Target sequence (a DUF3127 domain-containing protein from an unclassified Hymenobacter): MSQHQNKNQFEITGRLHEVLAEQQVSDKFRKREFVLDLGGQYPEHIKFQLVQDKTSLLDSFAVGTEIKVEFNLRGRMFSKEGTTTYFTNLEAWRIKPADPQPQAVAAARQPNAQL

Starting binder sequence (a 65-residue minibinder): QNFRPMTANEFMDVLGDRMFKMGASDADMNLAFTMVMAFGKDPDDELSVDDQEMMMDVIEKRLSQ

The predicted pose of the binder on its target:
Amino acid sequence: MSQHQNKNQFEITGRLHEVLAEQQVSDKFRKREFVLDLGGQYPEHIKFQLVQDKTSLLDSFAVGTEIKVEFNLRGRMFSKEGTTTYFTNLEAWRIKPADPQPQAVAAARQPNAQL
Amino acid sequence: QNFRPMTANEFMDVLGDRMFKMGASDADMNLAFTMVMAFGKDPDDELSVDDQEMMMDVIEKRLSQ
Repeated sequence: MSQHQNKNQFEITGRLHEVLAEQQVSDKFRKREFVLDLGGQYPEHIKFQLVQDKTSLLDSFAVGTEIKVEFNLRGRMFSKEGTTTYFTNLEAWRIKPADPQPQAVAAARQPNAQL
Repeated sequence: QNFRPMTANEFMDVLGDRMFKMGASDADMNLAFTMVMAFGKDPDDELSVDDQEMMMDVIEKRLSQ
């Protein structure tokens, strides 16, 4: 039975740091990875994946652009011979331009909208 | 043919077991599970025998290189 995805669905805004080469894993499956820079004094670089037709979502965005990424947390475990491995992926399904920043960027200081 | 229709969840167990026996890396296992879920959409969705055979072949070919 299908699970509702509410608690696995997230969004985040960051700067597009890197787009990795598309992988044509077979003639029926492709994926692409990208890295988001979350910014701040101690920036974190977070890798996301896109699968199948979603690999084209980045075609309209340049590296360095601020984007809003909607993604699912995907998790799976696999156990064999007393060993368990956990897989966690950030799977993006929608990418949009970031909302306009408070004017800290252009003329005004940011009003600390992020908290 | 020996395959039967399985859910995506069941097939991931079958595919994972095969990959474990072939000494697959965690990265390759992650890729395989990502592929199954791209075709299954939902863990409880049934995968056709043709899709199962295709995905098994992709993985075995990848791991034999």

The site lies mostly on the target's strands and mixes aromatic rings (F29, F78, F87) with positively charged side chains (K28, R74, R76, K80). At the start, the binder's first helix meets target R76, F78, K80 and E81. Its second helix runs from target F78 and F87 across to target K28 and F29, and its third touches target S26 and K28.

All structures and binding outcomes here are computed predictions, and none comes from an experiment. Each step makes several replacements in the working design, meaning the best design so far. Below, target residues are always marked as such, and all others belong to the binder.

Step 1. What does F20Y+V36A+K41R+D42A do to the starting design?

Result: Predicted binding is improved, and this becomes the working design. In the first helix, Y20 keeps the old ring's packing against target F78, K80 and E81 and adds a hydrogen bond to that glutamate, as its hydroxyl allows. In the loop, K41 had no lasting contact, whereas R41 forms a salt bridge with target E91 and a backbone hydrogen bond to target R74, despite the two arginines' like charge. M37 also settles against target R74. Positions 36 and 42 have no stable contact before or after, so Y20 and R41 are the likelier contributors.

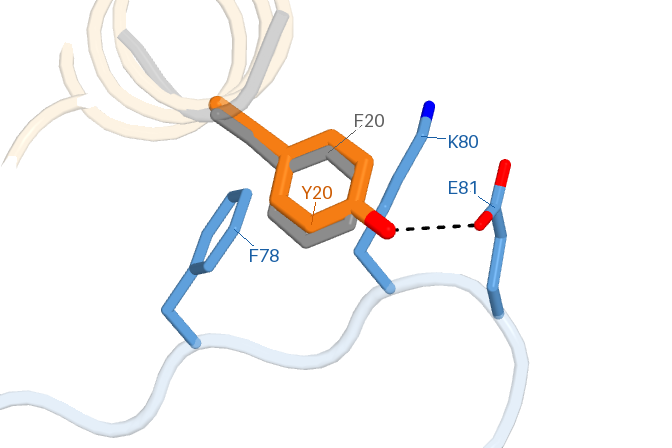
F20Y beside target F78, K80 and E81, with the old side chain gray, the new one orange and the target's residues blue. The close-ups each come from a single predicted structure, whose polar contacts are dashed; a bond that most other predictions lack is treated as absent in the text.

Step 2. How does the working design respond to D13W+Y20E+F39T?

Result: Predicted affinity falls sharply. The model cannot place the binder reliably, so only the old contacts offer clues. The replacements remove D13's salt bridge with target R76, the ring at position 20, and the ring of F39 that lay against target K28 and F29. E20 might also repel target E81.

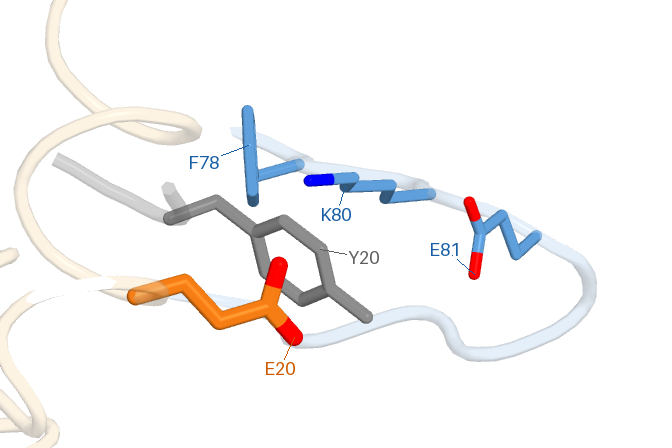
Y20E with target F78, K80 and E81.

Step 3. What follows from N9D+M12K+R41K+D57E?

Result: The predicted effect is strongly negative. D9 gains a salt bridge with target R76, but K12 puts a positive charge beside that same arginine, where methionine packed without one. K41 loses the links to target R74 and E91, and position 57 remains uninvolved. Repulsion and the detached loop plausibly outweigh the new bridge.

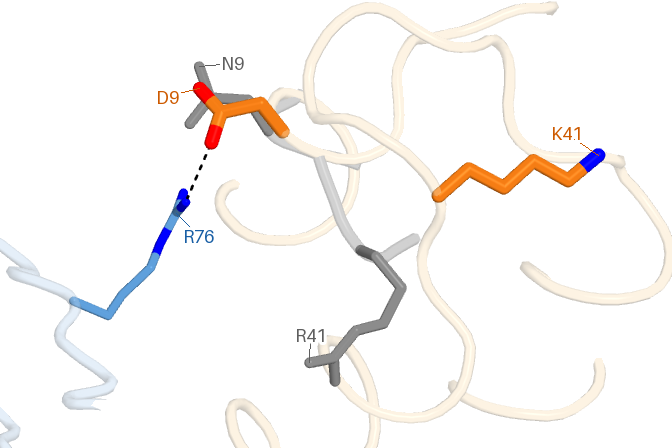
R41K and N9D with target R76, the old binder overlaid on the new pose.

Step 4. What is the effect of D13T+Y20F+M35I?

Result: Predicted binding is reduced. T13 trades the salt bridge with target R76 for a hydrogen bond, and F20 keeps its packing but cannot hydrogen-bond to target E81. I35 still lies against target F29, although F39 no longer does. Weaker polar links from the first helix are one likely cost.

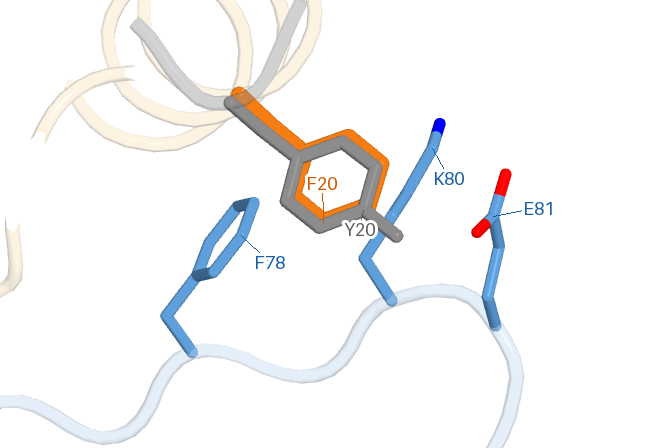
Y20F with target F78, K80 and E81.

Step 5. How does N9W+F33E+M35F+F39I fare?

Result: By the model, this variant is much less likely to bind. In the second helix, F33 lay against target R76, F78 and F87 together, while E33 forms a salt bridge with the arginine but leaves target F78. I39 loses target F29, and M37 and R41 lose target R74. New packing by W9 on target R76 and F35 on target V25 apparently cannot compensate.

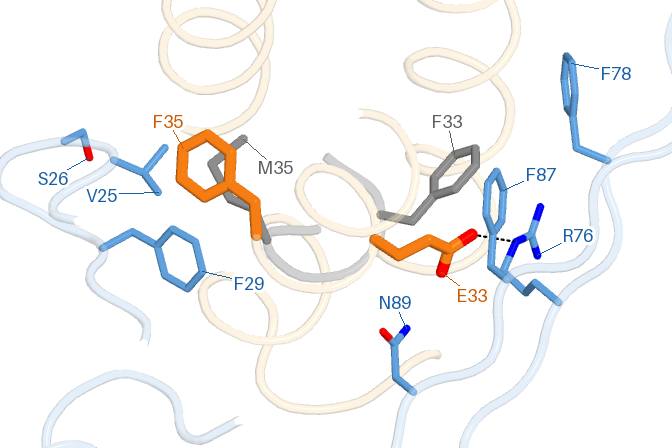
F33E and M35F with target residues including V25, F29, R76, F78 and F87.

Step 6. What happens with N30D+M37A+F39M?

Result: Predicted affinity falls. D30 preserves the asparagine's contacts with target F87 and N89, so the visible losses lie elsewhere. The short A37 no longer reaches target R74, M39 keeps target K28 but loses target F29, and R41 lets go of both its partners. This suggests that the end of the second helix helps position the loop.

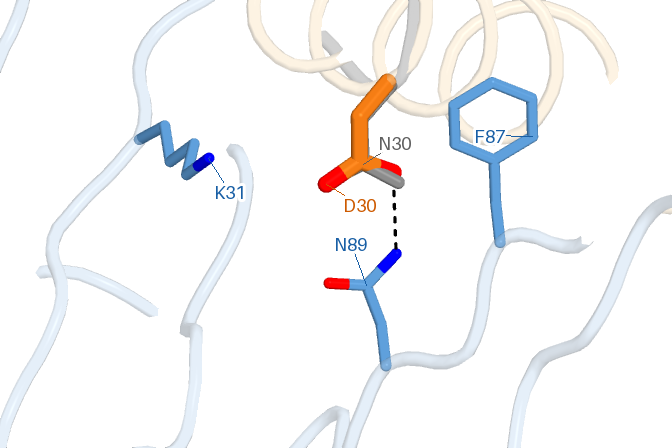
N30D with target K31, F87 and N89.

Step 7. Where does G16R+Y20F+F39M lead?

Result: Predicted binding is greatly reduced, and no dependable bound arrangement emerges. G16 in the first helix only grazed target F78, and an arginine may be too bulky there. The variant also gives up the hydroxyl of Y20 and the ring of F39, so the cause cannot be isolated.

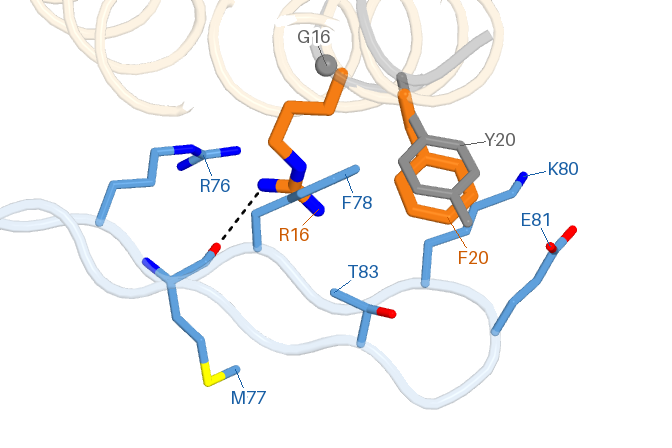
Y20F and G16R with target residues including R76, F78, K80 and E81.

Step 8. What comes of N9D+T34W+R41Q?

Result: The predicted effect is negative and large. T34 only brushed the target, whereas W34 packs against target K31, Q49, V51 and N89 and hydrogen-bonds to target E91. D9 again pairs with target R76. However, Q41 holds target R74 without the salt bridge to target E91, A38 leaves target F29, and V58 leaves target S26. The large indole may win its contacts by displacing others.

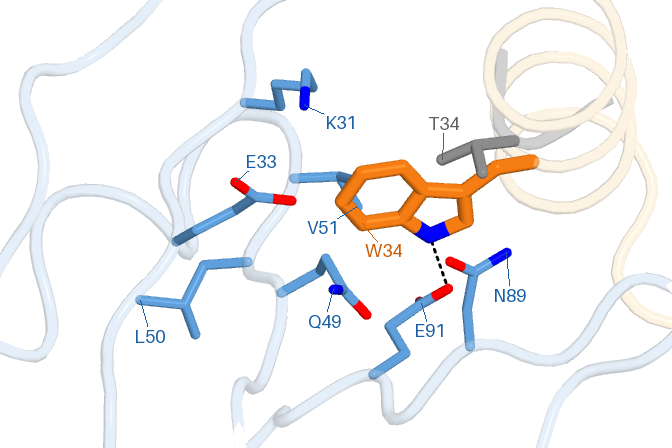
T34W with target residues including K31, Q49, V51, N89 and E91.

Step 9. How does N30M+L31M+M37W compare with the working design?

Result: It is less likely to bind, by the model. W37 spreads from target R74 onto target G75, R76 and N89. Meanwhile M30 loses the hydrogen bond to target N89, M31 loses target K31, F33 leaves target F78, and V58 leaves target S26. Broader packing in one place seems to disturb the fit elsewhere.

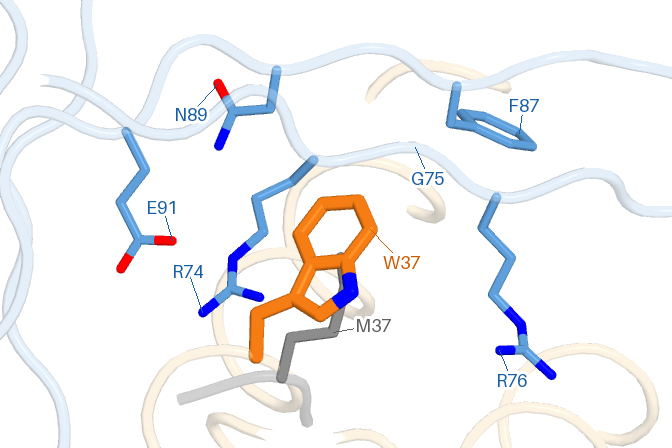
M37W with target residues including R74, G75, R76 and N89.

Step 10. What does G16V+N30D+M54Y change?

Result: Predicted affinity falls steeply. In the third helix, Y54 adds hydrogen bonds to target S26, D27 and the backbone of target K28, while T34 gains bonds to target Q49 and N89. But V16 now rests on target F78 as F33 loses it, and D30 gives up its hold on target F87 and N89. A side chain at position 16 may wedge the binder out of register.

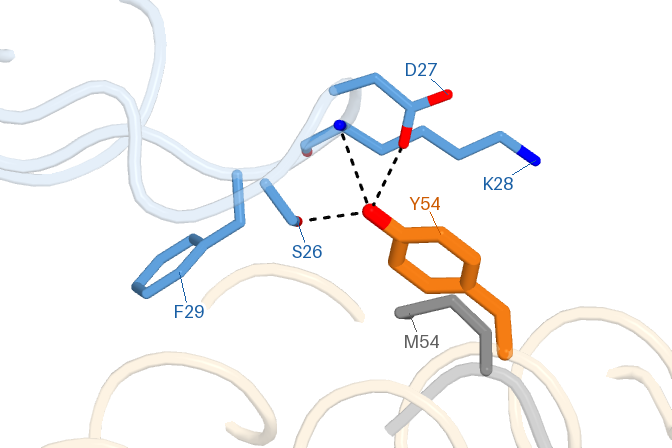
M54Y with target S26, D27, K28 and F29.

Step 11. What is predicted for N9Y+F33M+M37Q+F39I?

Result: Predicted binding is much reduced. All four positions loosen: Y9 loses the hydrogen bonds to target R76, M33 only skims target R76 and F78, Q37 hardly meets target R74, and I39 just brushes target K28 and F29. R41 disengages too. New contacts by T34 and A38 appear too little to offset such widespread losses.

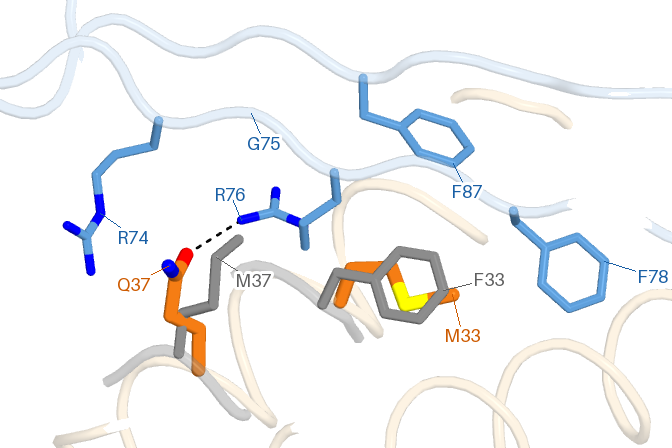
F33M and M37Q with target R74, G75, R76, F78 and F87.

Step 12. How does L31Q+T34M+F39L+R41M turn out?

Result: The model makes this variant far less likely to bind. Q31 gains a hydrogen bond to target K31, and M34 packs against target Q49 and N89. Yet L39 loses the ring's close packing, the uncharged M41 finds no steady partner, and M37 leaves target R74. The losses in and near the loop probably dominate.

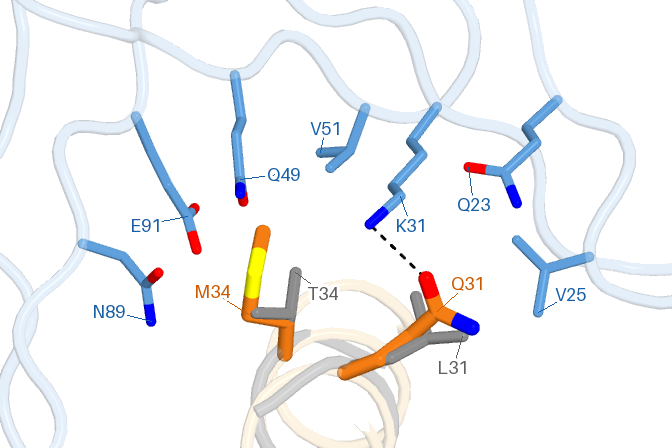
T34M and L31Q with target residues including V25, K31, Q49 and N89.

Step 13. What does D13E+G16M+N30Q+M37F bring?

Result: The predicted effect is strongly negative. E13 and Q30 keep their predecessors' interactions, M16 lies against target F78 and F87, and F37 meets target R74 and E91. These contacts do not readily explain so large a drop. One clue is that F33 again shifts off target F78 when position 16 grows.

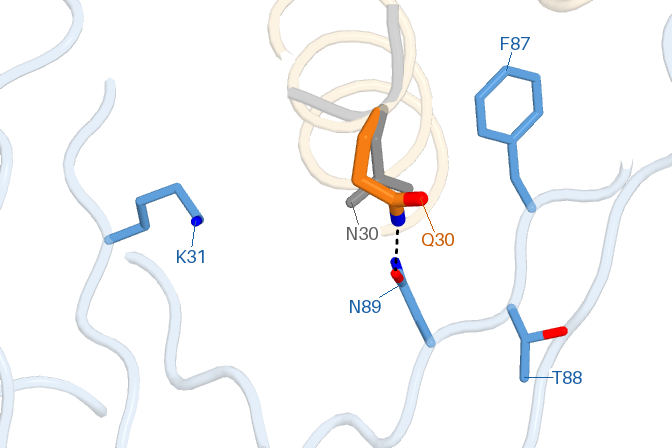
N30Q with target K31, F87, T88 and N89.

Step 14. What happens after M12Y+G16L+N30V?

Result: Predicted affinity falls a long way, and the binder's placement is uncertain. M12 had packed against target R76, and N30 made a hydrogen bond to target N89 that a valine side chain cannot supply. Crowding by L16 would fit the other replacements of G16, though there are no new contacts to confirm it.

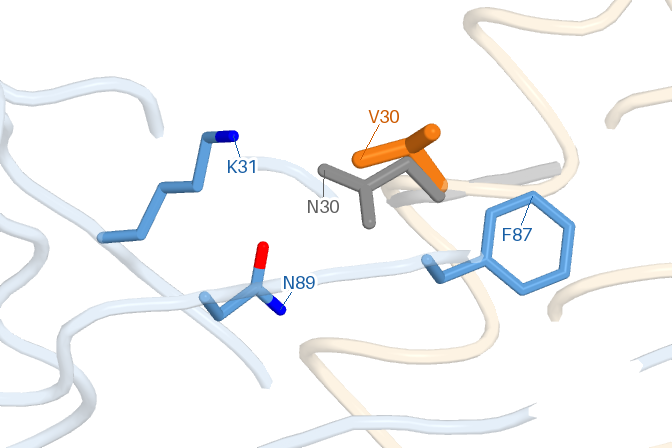
N30V with target K31, F87 and N89.

Step 15. How does the design take Y20Q+D26Y+F33M?

Result: Predicted binding is reduced. Early in the second helix, Y26 turns a marginal contact into packing against target T85 and F87, with a hydrogen bond to the backbone of target Y86. Against that, Q20 loses target E81, M33 loses target F78, and V58 loses target S26. The added ring seems not to repay the two removed.

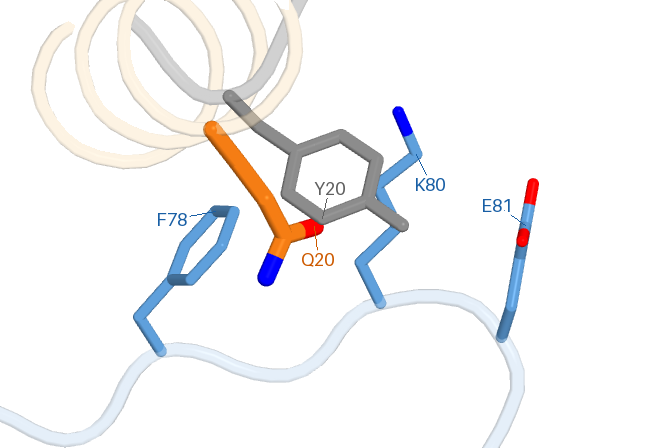
Y20Q with target F78, K80 and E81.

Step 16. What follows from N9D+K21E+I59M?

Result: Predicted affinity rises, and this becomes the working design. D9 keeps the backbone hydrogen bond to target R76 and turns the asparagine's other hydrogen bond into a salt bridge. Positions 21 and 59 have no lasting target contact before or after. The bridge is the simplest explanation, although E21 may also suit the site's positive charge from a distance. N9D also appeared in steps 3 and 8, where its companions may have masked a benefit.

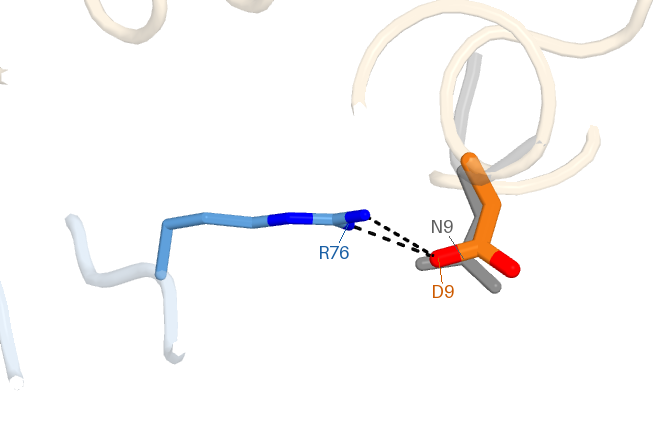
N9D with target R76.

Step 17. What is the effect of D9S+D26Q+F39I?

Result: The predicted effect is negative. S9 loses both bonds to target R76, I39 only grazes target K28 and F29, and R41 again releases target R74 and E91. Q26 gains packing against target T85, which appears insufficient in exchange.

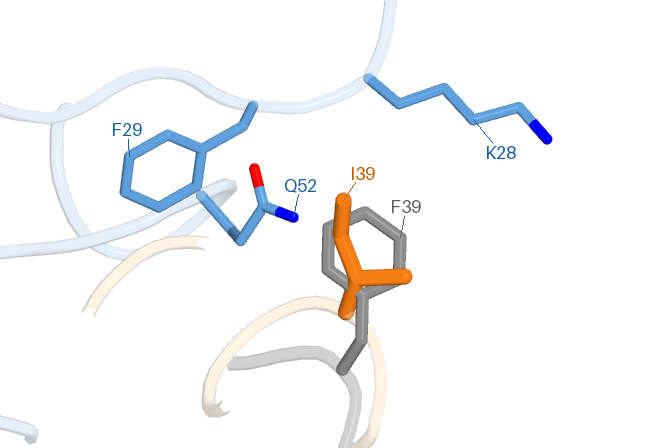
F39I with target K28, F29 and Q52.

The best design overall is the one from step 16, which carries N9D+F20Y+K21E+V36A+K41R+D42A+I59M. Its predicted binding is improved over the start, and its interface is modelled with confidence.

Final binder sequence: QNFRPMTADEFMDVLGDRMYEMGASDADMNLAFTMAMAFGRAPDDELSVDDQEMMMDVMEKRLSQ

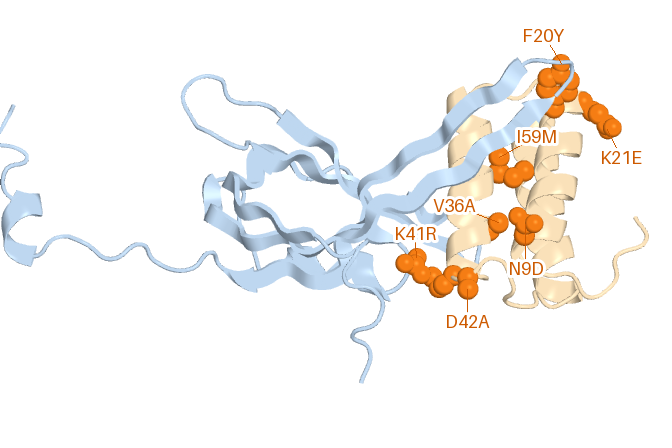
The whole final complex, with the target pale blue, the binder pale orange and the side chains that differ from the start as orange spheres.

Because replacements always came in groups, the preferences at single positions are inferences. In the first helix, the predictions favor acidic side chains facing the target's positive charges: D9 and D13 at target R76, and D17 at target K80. They also favor an uncharged M12 against target R76, and a tyrosine at position 20, which both packs against target F78 and hydrogen-bonds to target E81.

In the second helix, they favor phenylalanine at position 33, against target R76, F78 and F87, and at position 39, against target K28 and F29. N30 supplies a hydrogen bond to target N89, and the flexible M37 lies along target R74. In the loop, arginine at position 41 reaches target E91 where lysine, glutamine and methionine do not. M29, L31, M35, A38, M54 and V58 complete the interface with nonpolar packing.

The predictions disfavor replacing G16, since every variant that did so suffered a large drop. They also argue against a positive charge at position 12, the loss of the rings at positions 20, 33 or 39, and bulkier side chains at positions 34 or 37. On this target, extra contacts at one position often come at the expense of established ones, and the predictions favor additions that leave those intact.